The target is a DUF402 domain-containing protein from Mycoplasmatota.

Target sequence: MTKDKEKSNTVNVQAYKFNGTLYRQWNTAKIIQNTAKHLILNLKWTKVKSDKAHWVVKDPTLWIFPKNKFYNALIRFKGNEVNIYINLASSFIFEDNTVKYIDYDLDLKICPMKSVKLLDVSEFFTNSLKMKYSHKLKDVLIHQVNELVKDNLKNKYIFDKEVVFNYLKLAEMKK

Starting minibinder sequence: MKAEFWVAANLLREALKIARKQNGGKVDFEKVFKLFYSLFPNLFNKLFKKFGEDFLIKLLKKFADDDDDFDFEFSPEEE

The predicted pose of the binder on its target:
């Protein structure tokens, strides 16, 4: 196997705020699947850098970027337990071996009993004002939250444990 | 209940906190509604049409008495 093929199967991820500020970066995440529906990355052992902190992702963690949706999802596995954290975000672009997206502040946490927490509402409110989010963008993000809550209740797509464990199996085969 | 109204309630609570801070800690519901409408006019109109002013003022009074706004969860049992 050539050096270039193995190394080219990794990407960086950059999250930006609406004003163009780089919010967070992940280096050398591994591509597990790239289809018309989504991009899936394996974050295990990925180095993460933010303003004041560095850490390494040690738990099995997948990052799912649906194409043409206003979210991306982090799925962390602890034994048979699945934890889902959703960023409300632009659809990603890919350039310079980097997945780039705009973080729109608002996040969802899916709790084990299917309840949902809405996070960072204060930041979303203040950034809507300071960064002048359009009414259209805000309406799209709220619609996306509604869709995600419905999909969670119906165990669709990423909210189906069997589906995400199958993705984890694919990630583990590509170690 | 639509997740849209759950989001609206959370945003309304945030508007209360901001307007209250700008008003020396005093609650003024007209200022809260004005601030919310300025940022989320479509959501405001839907919320007002569905629930009406009296209900929304009762909700804001509850938020003003309750300091814990970050644990507001959407539960399947509350649908």
């Amino acid at each position: 196997m050539t050096k270039d093929k193995e190394k080219s199967n990794t990407v960086n991820v950059q999250a930006y705020k609406f004003n163009g500020t780089l919010y967070r970066q992940w280096n050398t995440a591994k591509i597990i699947q790239n289809t018309a529906k989504h991009l899936i990355l394996n974050l295990k052992w990925t180095k993460v850098k933010s303003d004041k902190a560095h850490w390494v992702v040690k738990d099995p963690t997948l990052w799912i970027f649906p194409k043409n949706k206003f979210y991306n999802a982090l799925i962390r596995f602890k034994g048979n337990e699945v934890n889902i954290y959703i960023n409300l975000a632009s659809s990603f672009i890919f350039e310079d071996n980097t997945v780039k997206y705009i973080d729109y502040d608002l996040d969802l946490k899916i709790c084990p009993m299917k309840s949902v927490k809405l996070l960072d509402v204060s930041e979303f409110f203040t950034n809507s004002l300071k960064m002048k989010y359009s009414h259209k963008l805000k309406d799209v993000l709220i619609h996306q939250v509604n869709e995600l809550v419905k999909d969670n209740l119906k165990n669709k797509y990423i909210f189906d444990k069997e589906v995400v464990f199958n993705y984890l199996k694919l990630a583990e085969m590509k170690k | 209940m639509k997740a849209e109204f759950w989001v609206a309630a959370n945003l309304l609570r945030e508007a209360l906190k901001i307007a209250r801070k700008q008003n020396g800690g005093k609650v003024d519901f007209e200022k809260v509604f004005k601030l919310f409408y300025s940022l989320f006019p479509n959501l405001f109109n839907k919320l007002f049409k569905k629930f009406g002013e009296d209900f929304l003022i009762k909700l804001l009074k509850k938020f003003a008495d309750d300091d814990d706004d970050f644990d507001f969860e959407f539960s399947p049992e509350e649908e």

None of these binders was made or assayed, so every structure and binding effect here is a prediction.

The first variant was Glu4→His, in the binder's first helix, where the glutamate only grazed the target's Ile142 and Asn146. We'd expect its binding to be weaker than the parent sequence's. The histidine rested against Asn146, while the binder's Ala3 lost its backbone hydrogen bond to that residue. That bond also vanished in later variants that fared no worse, so the contacts don't really explain the drop.

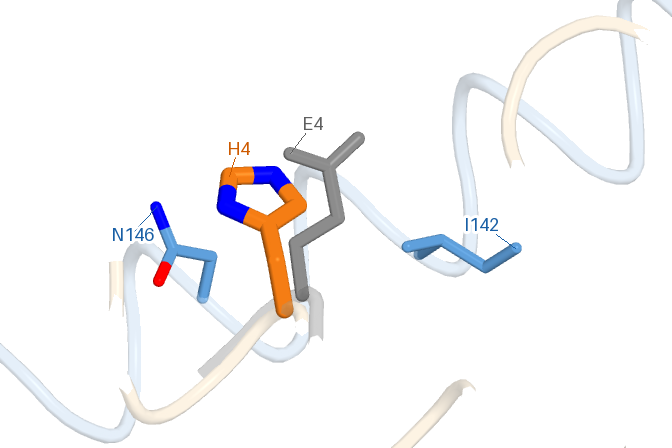
Glu4→His beside target Ile142 and Asn146, with the old side chain in gray, the new one in orange and target residues in blue. Here and below, any dashes link polar atoms that lie close in one sampled model; a bond that most other predictions lack is treated as absent in the text.

Next came Glu14→Gln with Glu73→Met. In the first helix, Glu14 lay against the target's Val121, Ser122 and Phe125 and hydrogen-bonded to Ser122. In the binder's tail, Glu73 hydrogen-bonded to target Ser115 and touched Lys117. The pair was predicted to strongly disfavor binding. Gln14 lost the hydrogen bond and the Val121 contact, and Met73 only skimmed the surface. Losing polar anchors was a plausible cause, though the blame couldn't be divided.

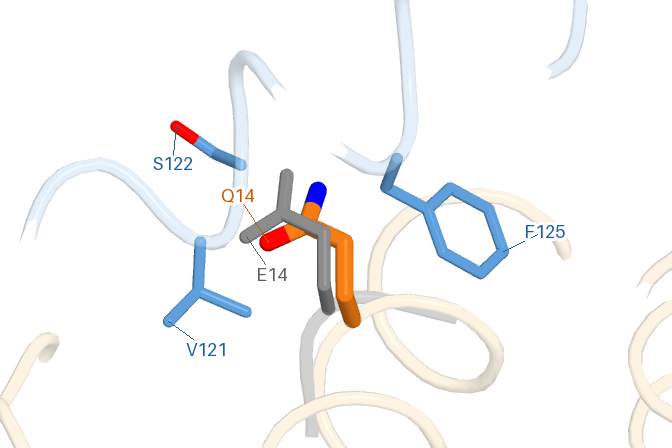
Glu14→Gln with target Val121, Ser122 and Phe125.

Another variant combined Leu11→Val and Glu14→Asp, shortening two first-helix side chains. Leu11 had contacted the target's Phe124 and Phe125, next to Glu14's site at Ser122. The modelled grip loosened greatly, and the binder could not be placed reliably. Either shorter side chain may have fallen short of its partners, but there was no trustworthy structure to check.

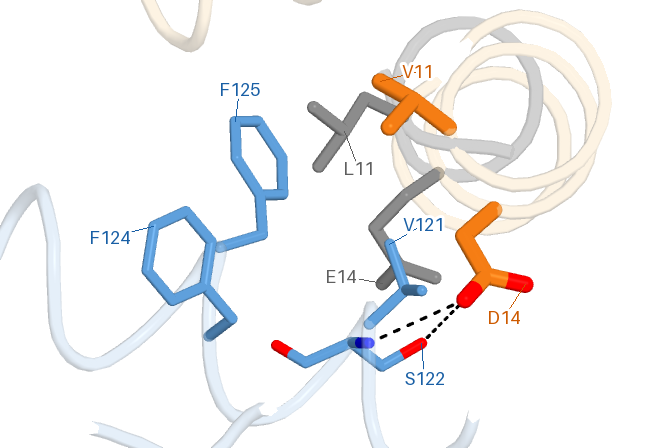
Leu11→Val and Glu14→Asp with target Val121, Ser122, Phe124 and Phe125.

Phe74→Ile changed a tail residue that touched target Val149 and shared a backbone hydrogen bond with Val116, on a target strand. We'd expect weaker binding than with the parent sequence. Ile74 made no lasting contact, and the binder's Pro76 came away from target Lys114 and Ser115. A branched aliphatic side chain may have suited this spot less well than a flat ring.

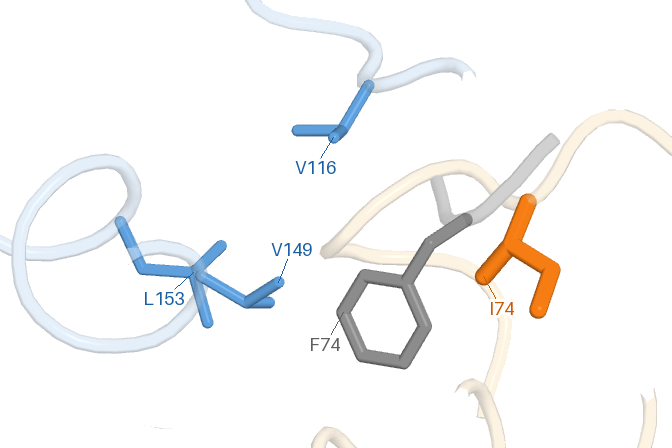
Phe74→Ile with target Val116, Val149 and Leu153.

Phe74→Tyr added a hydroxyl to that same ring next to target Val149. Applied to the parent sequence, it was about neutral for predicted binding, and was not kept. Tyr74 had no persistent target contact either, so losing this position's contacts could not by itself explain the isoleucine result. Pro76 kept its contacts this time, which may have been the difference.

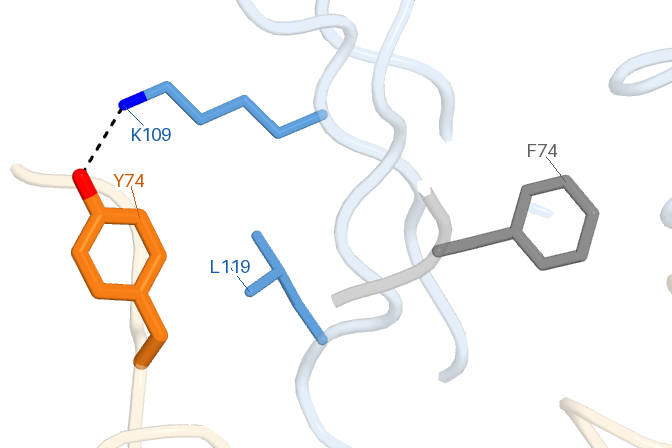
Phe74→Tyr with target Lys109 and Leu119, the old binder laid onto the new pose.

Leu43→Ala trimmed a residue in the binder's third helix that just brushed target Ile142. The computed grip neither tightened nor loosened appreciably, and the parent sequence stayed. Ala43 had no regular contact with the target, while the binder's Val7 now met Ile142. The leucine had probably contributed little to the interface.

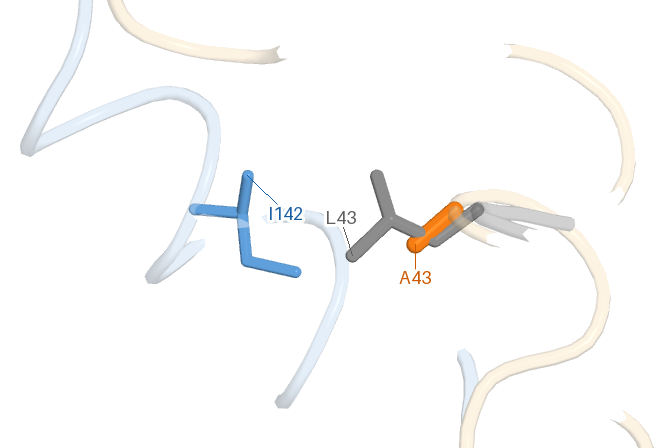
Leu43→Ala near target Ile142.

Glu4→Leu was then paired with Glu14→Gln, replacing both the glutamate that grazed target Ile142 and Asn146 and the one bonded to Ser122. For this variant, we'd expect much weaker binding than for the parent sequence. Leu4 remained peripheral, and Gln14 kept the same neighbors but again lacked the hydrogen bond. The repeat suggested that the target's serine preferred a carboxylate, a stronger acceptor than an amide, although Glu14 was never changed alone.

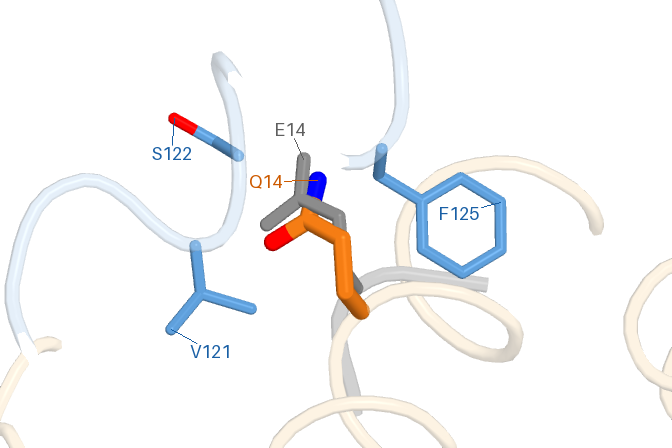
Glu14→Gln in the Leu4 variant, with target Val121, Ser122 and Phe125.

Trp6→Tyr and Ala15→Arg both fell in the binder's first helix. Trp6 sat among the target's Leu108, Val116, Lys117 and Leu118, and Ala15 faced Phe125. Together the substitutions heavily disfavored binding in the prediction, and no dependable bound arrangement emerged. A hydroxyl in a mostly greasy pocket could have been responsible, as could a long, charged side chain where only a methyl had been.

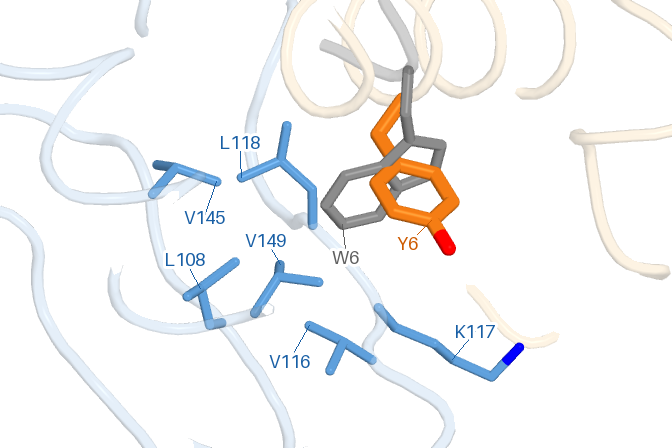
Trp6→Tyr with target Leu108, Val116, Lys117, Leu118, Val145 and Val149.

Phe72→Met and Glu73→Arg altered the binder's tail, where Phe72 made glancing contact with target Leu118 and Glu73 engaged Ser115 and Lys117. The predicted grip was essentially unchanged, and neither substitution was carried forward. Neither new residue stayed on the target. Since even a charge reversal was tolerated here, Glu73 looked dispensable, which pointed further toward Glu14 in the earlier Gln14/Met73 variant.

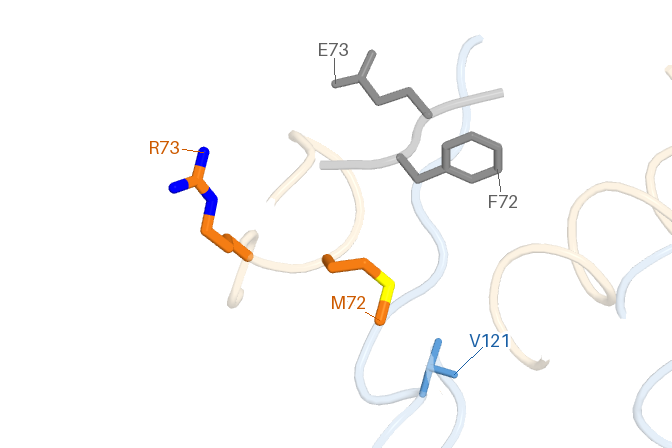
Phe72→Met and Glu73→Arg with target Val121, the old binder laid onto the new pose.

Val7→Phe enlarged a first-helix residue that rested on the target's Val145. We'd expect this variant to bind far more weakly than the parent sequence. The ring reached target Leu106, Leu118, Ile142 and Val145, but the binder's neighboring Trp6 lost Leu108. Despite the extra hydrophobic contact, the larger side chain probably disturbed how the helix sat.

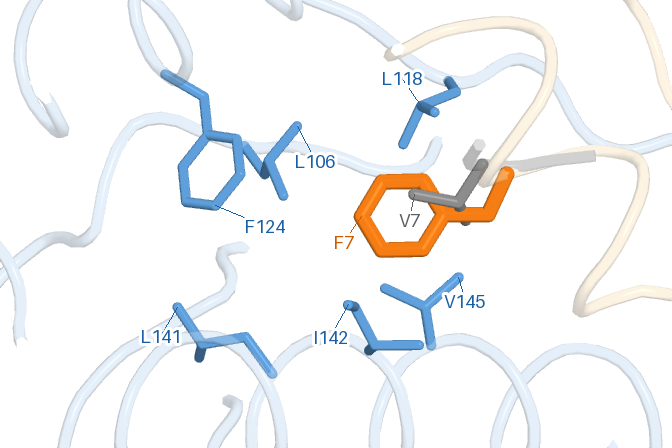
Val7→Phe among target Leu106, Leu118, Phe124, Ile142 and Val145.

Leu39→Phe changed a second-helix residue that touched the target's Phe125 and Leu129 and hydrogen-bonded through its backbone to Lys138. This substitution was predicted to favor binding, and the variant became the parent sequence. Phe39 kept those interactions and extended to target Ser128. Elsewhere, the binder's Trp6 gained target Val149 and its Leu11 gained Ile142, though Asn10 left Val121. The broad ring likely covered this hydrophobic face of the target helix better than leucine had.

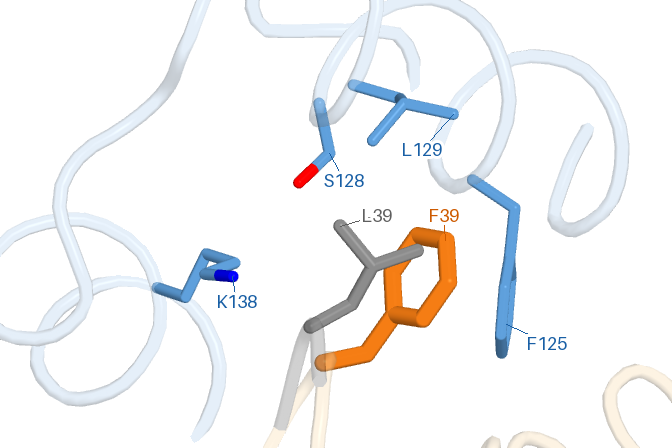
Leu39→Phe with target Phe125, Ser128, Leu129 and Lys138.

On that background came Leu11→Ile and Phe39→Tyr. Leu11 now spanned target Phe125 and Ile142, and Phe39 covered Phe125, Ser128 and Leu129. The variant's modelled grip loosened sharply. Ile11 lost Ile142, and Tyr39 lost Ser128 while keeping the backbone bond to Lys138. Branching close to the backbone at position 11 and added polarity at 39 were both plausible culprits.

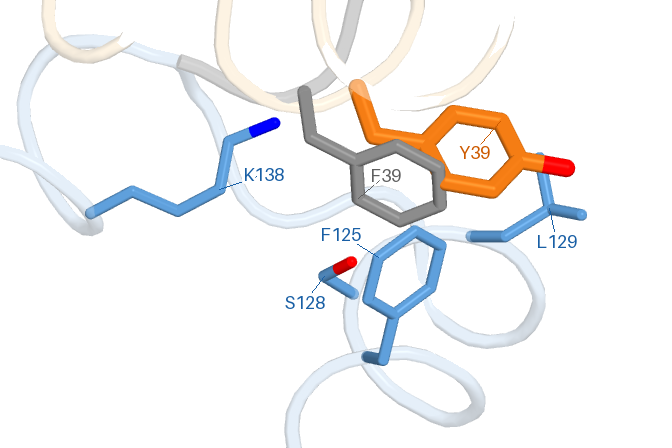
Phe39→Tyr with target Phe125, Ser128, Leu129 and Lys138.

Phe39→Arg, on its own, put a charged side chain in place of that ring over target Phe125, Ser128 and Leu129. We'd expect binding to be weaker than the parent sequence's. Arg39 still reached Phe125 and Leu129 and kept the backbone bond, but missed Ser128, and the contacts recently gained by binder Trp6 and Leu11 disappeared. A flexible cation was probably a poorer cover for this patch, especially near the target's positive Lys138.

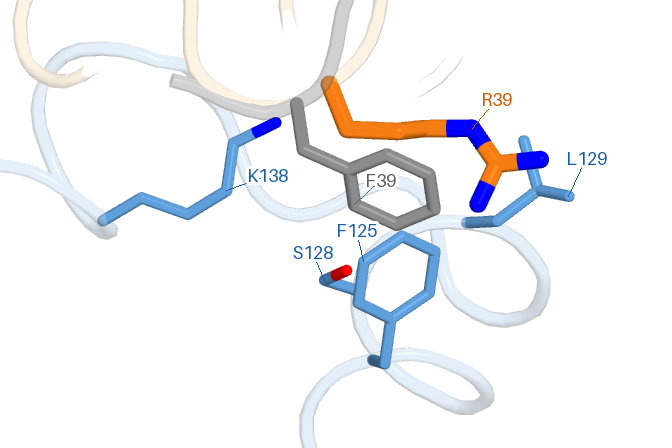
Phe39→Arg with target Phe125, Ser128, Leu129 and Lys138.

Trp6→Phe was tried with Lys61→Glu. Trp6 occupied the pocket formed by target Leu108, Val116, Lys117, Leu118 and Val149, whereas Lys61, in the binder's fourth helix, had no consistent target contact. The combination favored binding in the model and became the new parent sequence. Phe6 touched the same residues as the tryptophan, and Glu61 stayed off the interface, so the contacts didn't explain the gain. The smaller ring may have fitted more comfortably, or the added negative charge may have suited this lysine-rich target.

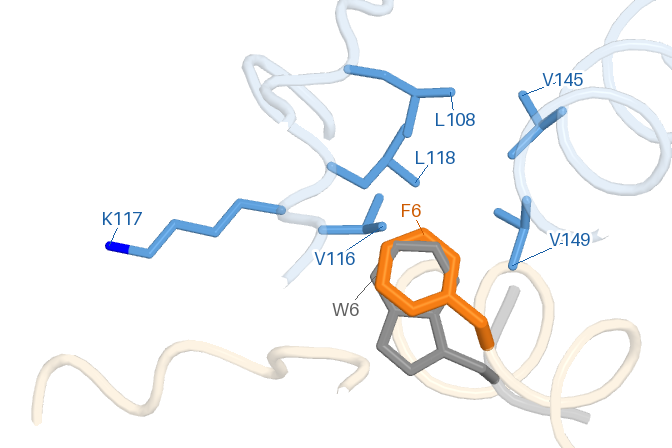
Trp6→Phe with target Leu108, Val116, Lys117, Leu118, Val145 and Val149.

Val7→Leu lengthened a binder side chain that by now touched both Ile142 and Val145 on the target. The predicted grip loosened greatly. Leu7 kept both partners, but binder Phe6 lost target Leu108, Leu11 lost Ile142, and Asp71 lost a salt bridge to Lys117. As with phenylalanine here, extra bulk seemed to push neighboring residues out of place.

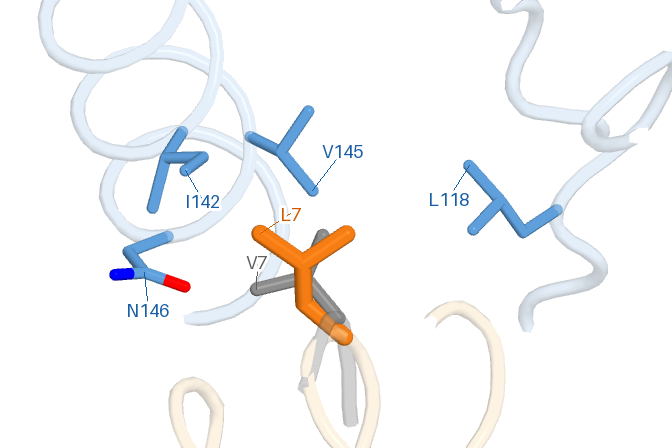
Val7→Leu with target Leu118, Ile142, Val145 and Asn146.

Ala15→Ser and Phe74→Tyr each added a hydroxyl to the binder. Ala15 faced target Phe125, while Phe74 lay against Val116, Val149 and Leu153. We'd expect binding on par with the parent sequence's, and the variant was not kept. Ser15 only brushed Phe125, and Tyr74 retained Val149, Leu153 and the backbone bond to Val116. Both positions apparently had room for a small polar addition without profiting from it.

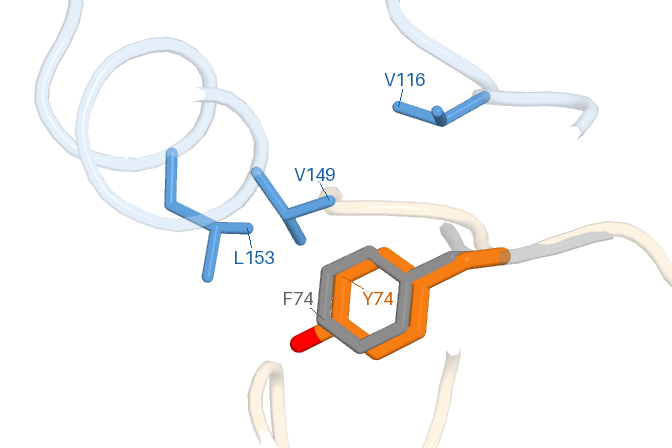
Phe74→Tyr with target Val116, Val149 and Leu153.

Phe74→Tyr was also combined with Ser75→Gly, changing the same tail ring along with a neighbor that had no stable target contact. The pair was roughly neutral for computed binding, so the parent sequence stood. Neither new residue held on to the target, binder Asp71 and Glu73 lost their salt bridges to target Lys117, and Pro76 left Leu153. That so much could detach at so little cost suggested the tail was secondary.

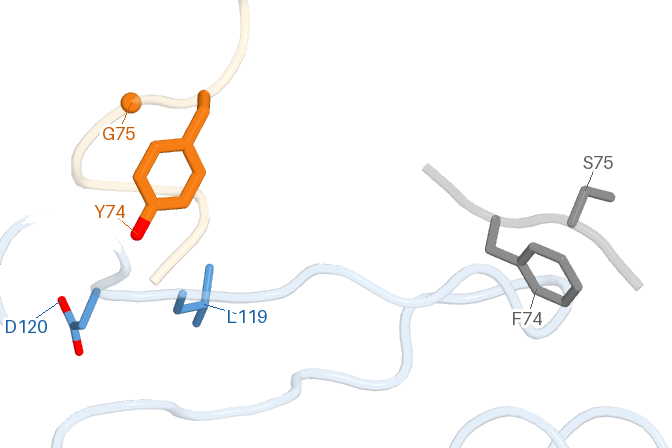
Phe74→Tyr and Ser75→Gly with target Leu119 and Asp120, the old binder laid onto the new pose.

The best design overall carried Trp6→Phe, Leu39→Phe and Lys61→Glu. It had a confidently modelled interface and was predicted to bind far better than the starting binder.

Final sequence: MKAEFFVAANLLREALKIARKQNGGKVDFEKVFKLFYSFFPNLFNKLFKKFGEDFLIKLLEKFADDDDDFDFEFSPEEE

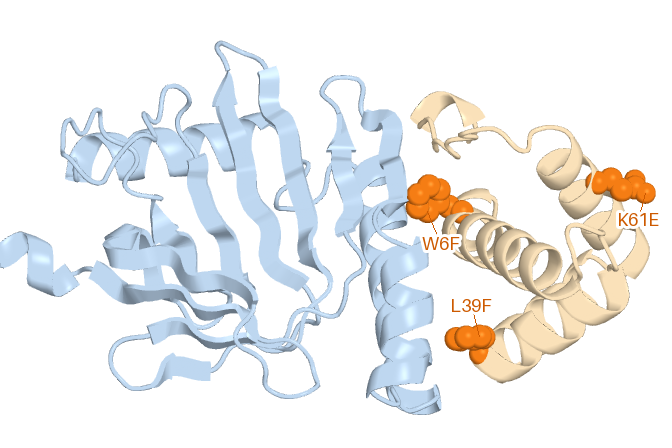
The whole final complex, with the target in pale blue, the binder in pale orange and the side chains that differ from the start as orange spheres.

Overall, the predictions favored a closely fitted hydrophobic interface carried by the binder's first helix and positions 39 and 40. At 39, phenylalanine over target Phe125 and Leu129 was the only single substitution that helped, and arginine was worse. The untested Phe40 beside it contacted target Phe124, Phe125, Lys138 and Ile142. Position 6 suited a nonpolar ring in the pocket around target Leu108, Val116 and Leu118, although phenylalanine's advantage was never separated from that of Glu61. Position 7 needed to stay as small as valine against target Ile142 and Val145.

On evidence from paired substitutions only, the predictions also favored leucine at 11, glutamate at 14 for the hydrogen bond to target Ser122, and a small residue at 15. The binder's tail was more forgiving, though an aromatic residue at 74 fared better than isoleucine. The changes to avoid were extra bulk at 7, a positive charge at 39 and histidine at 4, and, less certainly, replacing Glu14, valine or isoleucine at 11, arginine at 15, and tyrosine at 6 or 39.